# Antibody Fv design against a Cellulophaga DUF2019 domain-containing protein

Target, the DUF2019 domain-containing protein: MNFTSPQEALIVIEESHKKSKEAMKVGDFRTNNKIISQEMMPAFLYLEKNNLTKLLIPFLKNKDVDLSLIVSRKLLPYYEEIAINNLNDIIQKKIPHKWDVAETIIKEWKGSPL

Starting Fv, with VH and VL each numbered sequentially: VH: QVQLQESGPGLVKPSETLSLTCTVSGGSVGSGSRIWGWIRQPPGKGLEWIGSIEYYGYTNYNPSLKSRVTISVDTSKNQFSLKMNSMTAADTAVYYCARLRRLYNKPKPGTYTLLVAYWGQGTLVTVSS VL: QSALTQPPSVSGAPGQRVAISCTGSSANIGGGNPVHWYQQLPRTAPKLLIYGNNKRPSGVPDRFSGSQSGTSASLVITGLQPEDEADYFCQSYQLDIEYLVFGTGTKVTVL

Predicted complex (target, then binder):
Amino acid sequence: MNFTSPQEALIVIEESHKKSKEAMKVGDFRTNNKIISQEMMPAFLYLEKNNLTKLLIPFLKNKDVDLSLIVSRKLLPYYEEIAINNLNDIIQKKIPHKWDVAETIIKEWKGSPL
Amino acid sequence: QVQLQESGPGLVKPSETLSLTCTVSGGSVGSGSRIWGWIRQPPGKGLEWIGSIEYYGYTNYNPSLKSRVTISVDTSKNQFSLKMNSMTAADTAVYYCARLRRLYNKPKPGTYTLLVAYWGQGTLVTVSS
Amino acid sequence: QSALTQPPSVSGAPGQRVAISCTGSSANIGGGNPVHWYQQLPRTAPKLLIYGNNKRPSGVPDRFSGSQSGTSASLVITGLQPEDEADYFCQSYQLDIEYLVFGTGTKVTVL
Repeated sequence: MNFTSPQEALIVIEESHKKSKEAMKVGDFRTNNKIISQEMMPAFLYLEKNNLTKLLIPFLKNKDVDLSLIVSRKLLPYYEEIAINNLNDIIQKKIPHKWDVAETIIKEWKGSPL
Repeated sequence: QVQLQESGPGLVKPSETLSLTCTVSGGSVGSGSRIWGWIRQPPGKGLEWIGSIEYYGYTNYNPSLKSRVTISVDTSKNQFSLKMNSMTAADTAVYYCARLRRLYNKPKPGTYTLLVAYWGQGTLVTVSS
Repeated sequence: QSALTQPPSVSGAPGQRVAISCTGSSANIGGGNPVHWYQQLPRTAPKLLIYGNNKRPSGVPDRFSGSQSGTSASLVITGLQPEDEADYFCQSYQLDIEYLVFGTGTKVTVL
């Protein structure tokens, strides 16, 4: 995908995430992979290559916690404190099925020994 | 801590579909930012990566196998699976399920590597008439 | 897909030092992608031995060490012991194409 503006990339991220969740509900892993590889990841890459990852910060407060987790991982290399604070908030609130995803993201980021 | 066990048929006829399942214990397959993978090893030969799946359903496949491979997750059974179509004698191998680990490359932002943290026991799949 | 190149075999007497080379390209090792090593004892699954070029997981003895330079990496075993007789595989990752590449494997024989 080619993007003409950062706003287009932000829209694609949100829309592709919704499509991805719909594909996963019916176990359509092939369609889900196409959506992620052809829409979502190129939009993240566009923002990263243009040094615009700060525009992802509002997604941390998105009502969809899965999107918040995905974006937290993308922000870690660039906005570590903001991303860690969000991940810790998810852990502290013990959001069902999401707090251990957040904990694992932190462990991998910190390079916890094997 | 995490334990991985492959299950499935040991014998597959040419042109048929291989279906393998990996049962995970000591952790949840659907929780965490974990990456699950499949690797194979023909008898007496080297290791070949087949593919992986991440927690939000993102799959990534070896390009040489991509057209015939599907990896999936079943969180209710704490399992992930490999389906490989159109099997031939060249696909005879020990198949390993695996847990992969992301390792970030600091100080180069946004870069990382993948490694195989845990391997299953392996199951031999023979493709024969 | 090009595998990482390893010598087919190396050997040493108990107590000696052996080194296993792992050679890649600018697409993997030479591009700053770390090298990981696996030990495969006879008739068993591989096991993580070294990761991130030079880090040992818990339980791996310090006689195993790793290094990386240019397009190559090396696994060194000092104080070679009979139980080190195994196959050793290096592995790297090509992030731009999301491809996990293994080495050709090296059999270590303890004389």

All structures and effects on binding described here are computed predictions, not measurements.

## VH Tyr55→Ser and Tyr58→Val

VH Tyr55→Ser with Tyr58→Val is predicted to weaken binding. VH Tyr58 rests against target Asn33, Ile36 and Met41, whereas valine reaches only Ile36. VH Tyr55 grazes target Leu69, Ile70, Arg73 and Val101, while serine only brushes Met24. The smaller side chains probably cover this helical surface less well, though their effects cannot be separated. The starting design remains the current lead.

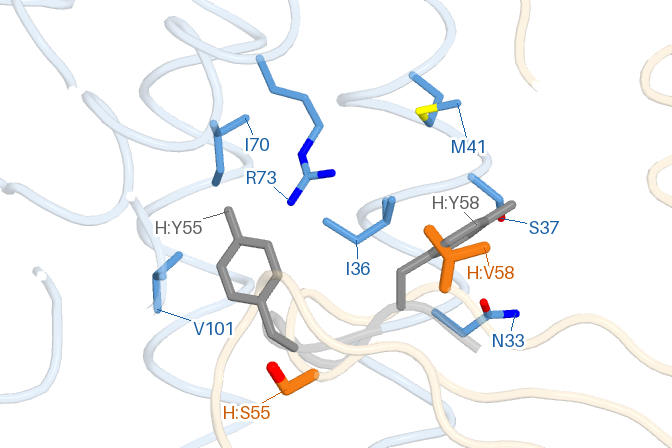
VH Tyr58→Val and Tyr55→Ser, with old side chains gray, new ones orange and target residues, including Asn33, Ile36, Met41 and Ile70, blue. Dashes in these pictures mark polar contacts in a single prediction; a bond that most other predictions lack is treated as absent in the text.

## VH Ile53→Val and Glu54→Asp

With VH Ile53→Val and Glu54→Asp, interaction with the target is expected to be disfavored. Valine preserves the contact with target Phe29, but aspartate loses the salt bridge that VH Glu54 makes to target Arg73. The charge is unchanged, so the shorter reach of aspartate is a plausible cause. Neither substitution is kept.

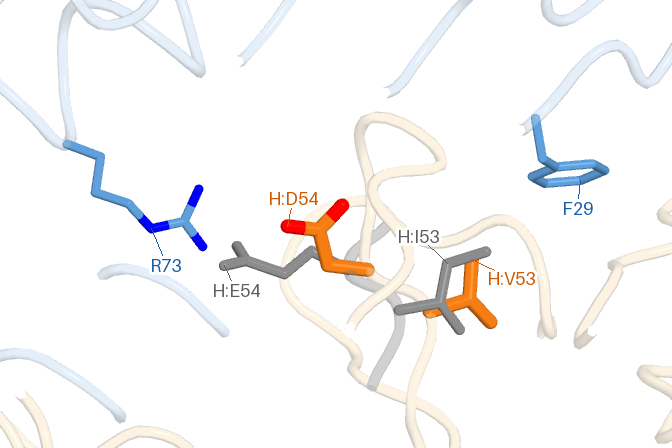
VH Ile53→Val and Glu54→Asp beside target Phe29 and Arg73.

## VH Thr59→Ser and Tyr104→Asn

VH Thr59→Ser with Tyr104→Asn is flagged for a predicted loss of affinity. VH Thr59 hydrogen-bonds to target Asn33 through both backbone and side chain, while serine holds no stable contact despite its hydroxyl. VH Tyr104 lies against target Glu108 and Trp109, and asparagine retains only Trp109. Nearby VH Lys106 also loses its hold on that tryptophan. The mutant is set aside.

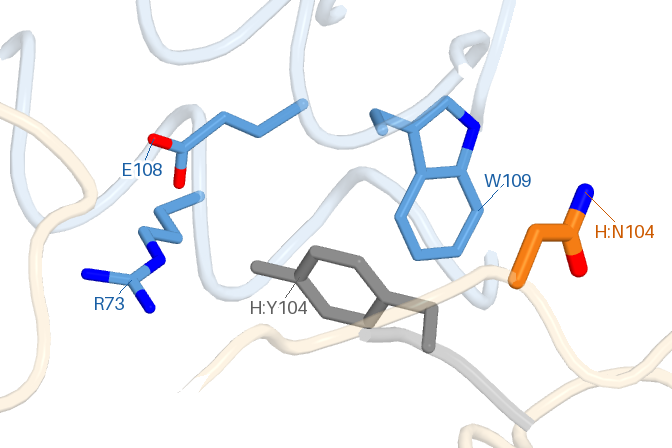
VH Tyr104→Asn with target Arg73, Glu108 and Trp109.

## VH Ser33→Asp and Tyr58→Gln

The VH Ser33→Asp, Tyr58→Gln mutant is predicted to bind far worse. In the current lead, VH Ser33 sits against target Thr104 and Ile105, and VH Tyr58 covers target Asn33, Ile36 and Met41. The mutant cannot be placed reliably on the target, so its contacts offer no explanation. An acid near target Glu108 could be costly, but that is conjecture. Both substitutions are dropped.

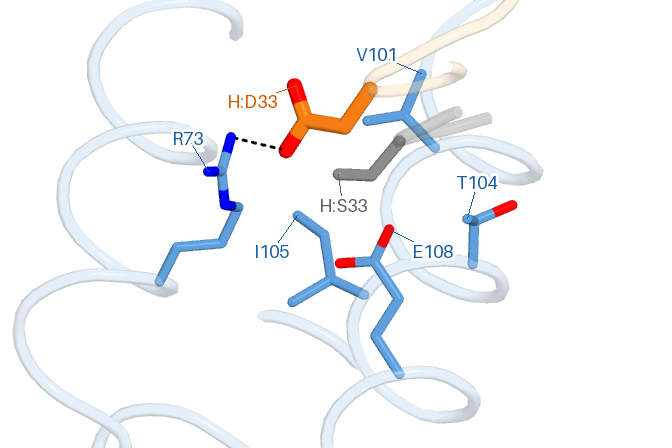
VH Ser33→Asp with target residues including Thr104, Ile105 and Glu108.

## VH Tyr58→Trp and Tyr104→Pro

With VH Tyr58→Trp and Tyr104→Pro, modelled affinity sinks far below that of the current lead. Tryptophan keeps the partners of VH Tyr58 and adds target Ser37. Proline stays against target Trp109 but gives up Glu108. These modest changes do not explain so large a loss, although proline may strain the CDR-H3 backbone. The current lead stands.

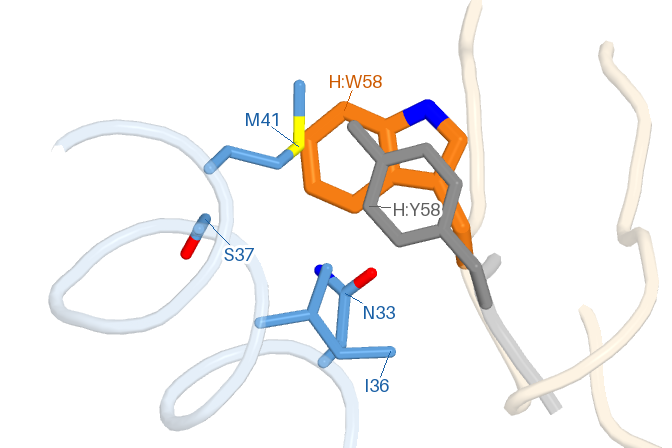
VH Tyr58→Trp with target Asn33, Ile36, Ser37 and Met41.

## VH Ser33→Ile and VL Tyr51→Ile

Applied to the current lead, VH Ser33→Ile with VL Tyr51→Ile is computed to be roughly neutral for binding. VH Ile33 keeps target Ile105 and exchanges Thr104 for Arg73 and Glu108. In the VL framework, isoleucine loses both the packing and the hydrogen bond that Tyr51 makes with target Leu114. The pose shifts, and VH Gly57 and Thr59 gain hydrogen bonds to target Ser37. Gains and losses may cancel, and the pair is not adopted.

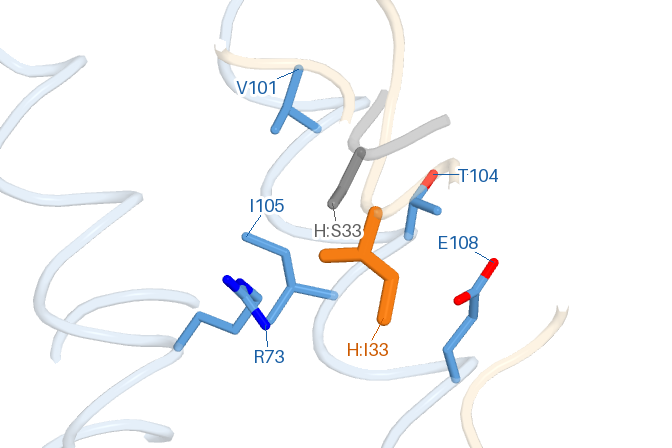
VH Ser33→Ile with target residues including Arg73, Thr104, Ile105 and Glu108.

## VH Gly57→Arg and Gly110→Lys

VH Gly57→Arg with Gly110→Lys makes predicted binding weaker. VH Arg57 keeps the backbone hydrogen bond to target Asn32 but brings a positive charge close to target Arg73. VH Lys110 settles against target Tyr78, which glycine only skims. Repulsion, or the loss of glycine's backbone freedom, may outweigh that added packing. Neither is carried forward.

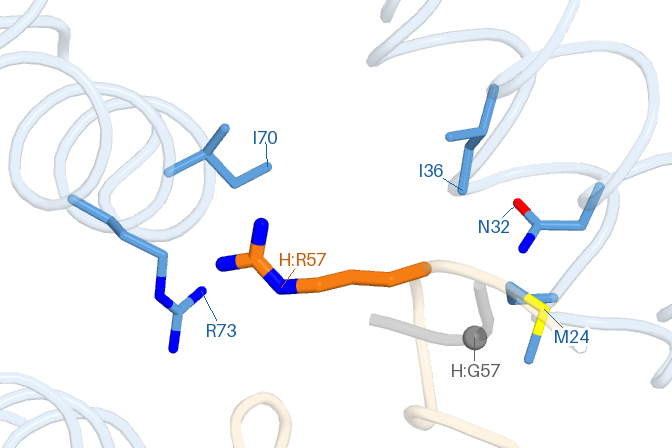
VH Gly57→Arg with target residues including Asn32 and Arg73.

## VH Tyr104→Arg and VL Pro57→Leu

In the VH Tyr104→Arg, VL Pro57→Leu mutant, the interaction is predicted to be strongly disfavored. Arginine leaves target Glu108, lies against Trp109 and Lys110, and forms a salt bridge with Glu80. VL Leu57 keeps target Leu114 and adds Pro113. However, the Fv shifts, separating VH Ser31, Ser33 and Tyr58 from target Asp100, Thr104 and Ile36, respectively. The new contacts apparently fail to make up for the disturbed fit, and the mutant is dropped.

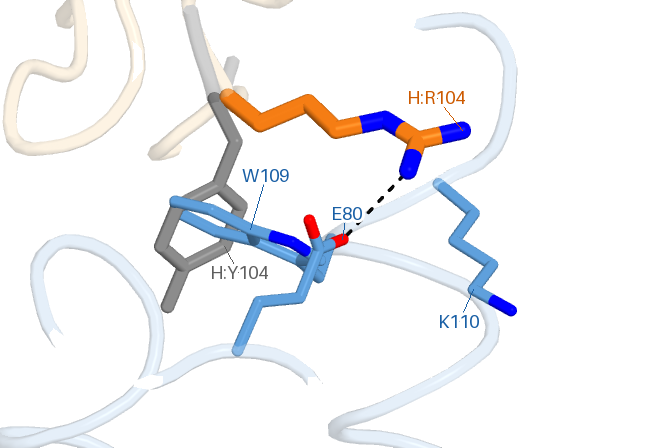
VH Tyr104→Arg with target Glu80, Trp109 and Lys110, the old binder overlaid on the new pose.

## VH Tyr56→Ile and Lys106→Ile

VH Tyr56→Ile with Lys106→Ile draws a flag for an expected drop in affinity. VH Ile56 preserves the backbone hydrogen bond to target Asn32 and the packing with Ile36 and Ile70. VH Lys106 leans on target Trp109 and hydrogen-bonds to its backbone, while isoleucine, with no side-chain donor, does neither. That loss may contribute, as may lost contacts with target Leu114. The current lead is unchanged.

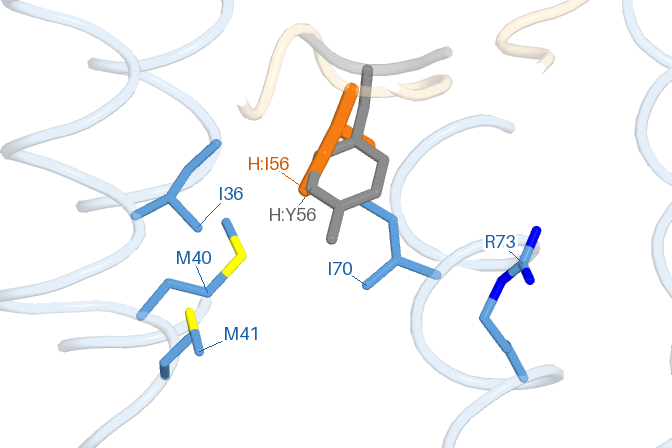
VH Tyr56→Ile with target residues including Ile36, Met41 and Ile70.

## VH Gly32→Ser and Arg101→Ala

The VH Gly32→Ser, Arg101→Ala mutant is predicted to bind better. VH Arg101 hydrogen-bonds to the backbone of target Ser112 and touches Leu114, whereas alanine rests on Pro113. VH Ser32, like glycine, only grazes target Val101 and Thr104. Elsewhere, VH Ser31 gains a backbone hydrogen bond with target Val101 and VH Thr59 bonds to target Ser37, while VH Thr70 and Ser72 release target Arg30 and Phe29.

A methyl group may suit the nonpolar proline ring and let the Fv settle differently, but neither substitution is tested alone. This mutant becomes the current lead.

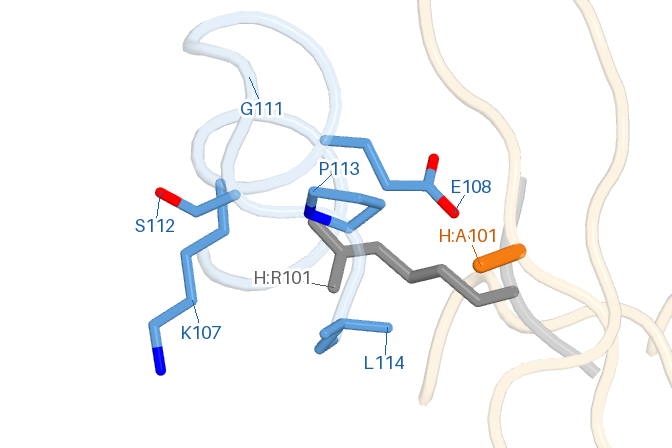
VH Arg101→Ala with target residues including Ser112, Pro113 and Leu114.

## VH Ser33→Ala and VL Gln94→Glu

With VH Ser33→Ala and VL Gln94→Glu, computed affinity rises above that of the current lead. VH Ser33 contacts target Ile105, while alanine sits against Val101 and Thr104. The backbone of VH Ser32 also gains a hydrogen bond to target Thr104. VL position 94 has no lasting target contact before or after. A better nonpolar fit in CDR-H1 is plausible, though an indirect effect of the new charge cannot be excluded. Both substitutions join the current lead.

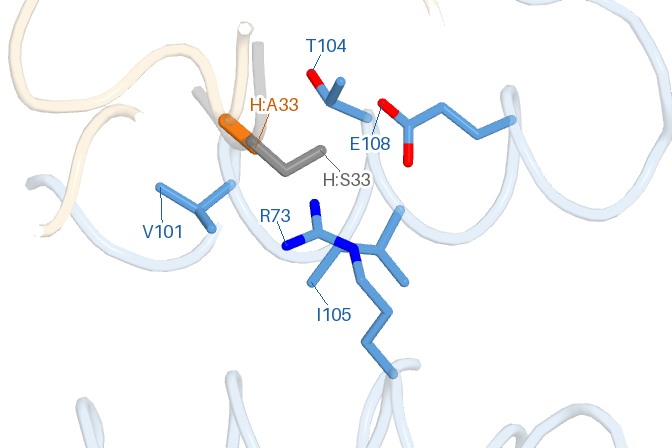
VH Ser33→Ala with target residues including Val101, Thr104 and Ile105.

## VH Ser32→Gly and Tyr112→Pro

Applied to the current lead, VH Ser32→Gly with Tyr112→Pro is predicted to disfavor binding. Glycine keeps the backbone hydrogen bond to target Thr104, and VH position 112 has no stable contact in either form. The losses fall on VH Ser31, Ala33 and Arg34, which stop packing against target His97, Val101 and Thr104, respectively. This suggests an indirect effect on loop shape. Neither substitution is retained.

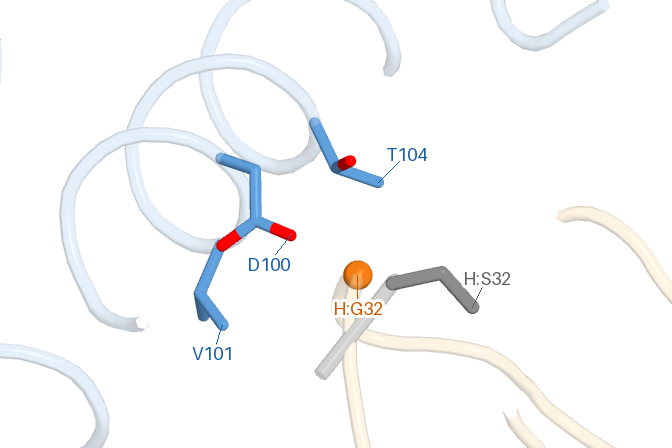
VH Ser32→Gly with target Asp100, Val101 and Thr104.

## VH Ser32→Gln and Arg34→Lys

VH Ser32→Gln with Arg34→Lys weakens modelled binding. Glutamine contacts target Asp66 and loses the backbone hydrogen bond to Thr104. VH Arg34 lies against target Thr104 and hydrogen-bonds to the Pro113 backbone, whereas lysine merely brushes Thr104, so charge alone seems unable to preserve these contacts. The salt bridge from VH Glu54 to target Arg73 also disappears. The current lead stays.

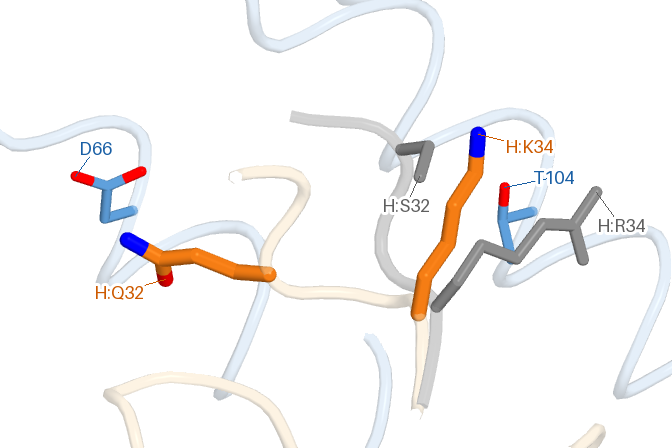
VH Ser32→Gln and Arg34→Lys with target Asp66 and Thr104, the old binder overlaid on the new pose.

## VH Ala33→Pro and Arg34→Ala

With VH Ala33→Pro and Arg34→Ala, the interaction is expected to be less favorable. Proline keeps the packing against target Val101 and Thr104, but VH Ala34 reaches neither of the arginine's partners. Hydrogen bonds from VH Ser32 to target Thr104 and from VH Arg99 to target Pro113 are lost, along with the salt bridge from VH Arg102 to target Glu108. Removing the arginine is again a plausible cause, though proline may also distort the loop. The pair is not kept.

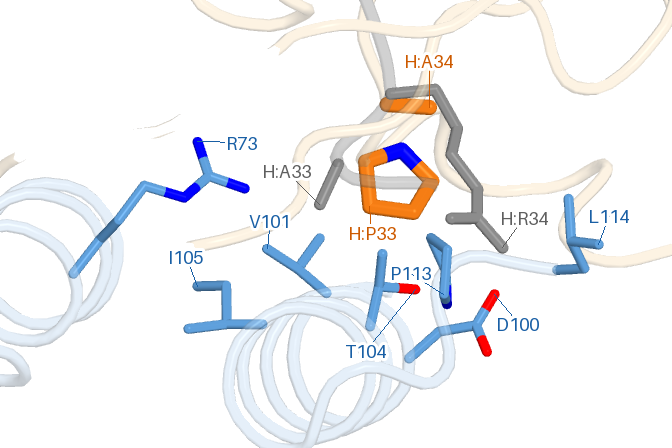
VH Ala33→Pro and Arg34→Ala with target residues including Val101, Thr104 and Pro113.

## The design with VH Gly32→Ser, Ser33→Ala, Arg101→Ala and VL Gln94→Glu

The best design overall carries these four substitutions. Its interface is modelled with confidence, and it is predicted to bind far better than the starting Fv.

Final sequence: VH: QVQLQESGPGLVKPSETLSLTCTVSGGSVGSSARIWGWIRQPPGKGLEWIGSIEYYGYTNYNPSLKSRVTISVDTSKNQFSLKMNSMTAADTAVYYCARLARLYNKPKPGTYTLLVAYWGQGTLVTVSS VL: QSALTQPPSVSGAPGQRVAISCTGSSANIGGGNPVHWYQQLPRTAPKLLIYGNNKRPSGVPDRFSGSQSGTSASLVITGLQPEDEADYFCQSYELDIEYLVFGTGTKVTVL

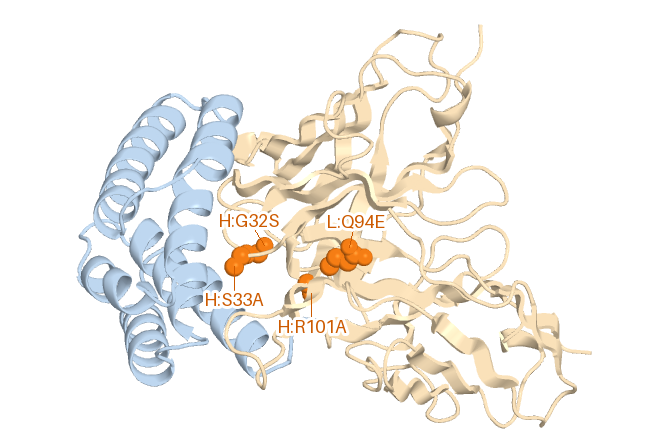
The final complex, with the target pale blue, the binder pale orange and side chains that differ from the start shown as orange spheres.

## What the predictions favor against this target

Every mutant pairs two substitutions, so preferences at single positions are inferences. In CDR-H1, the predictions favor small residues, VH Ser32 and Ala33, against the target helix bearing Val101 and Thr104. Beside them, the long VH Arg34 spans target Thr104 and Pro113.

In CDR-H2, they favor VH Glu54, an acid long enough to reach target Arg73. Tyrosines at VH 55, 56 and 58 cover target Val101, Ile36, Ile70 and Met41, and VH Thr59 hydrogen-bonds to target Ser37.

In CDR-H3, they favor a small nonpolar VH Ala101 on target Pro113, with aromatic VH Tyr104 and basic VH Arg102 and Lys106 around target Glu108 and Trp109. VL Leu48, Tyr51 and Pro57 supply nonpolar packing for target Leu114.

The predictions caution against shortening VH Glu54, replacing VH Arg34, or adding positive charge near target Arg73. The largest predicted losses all involve replacing VH Tyr58 or Tyr104, even where the replacement makes new contacts, so both tyrosines are best retained.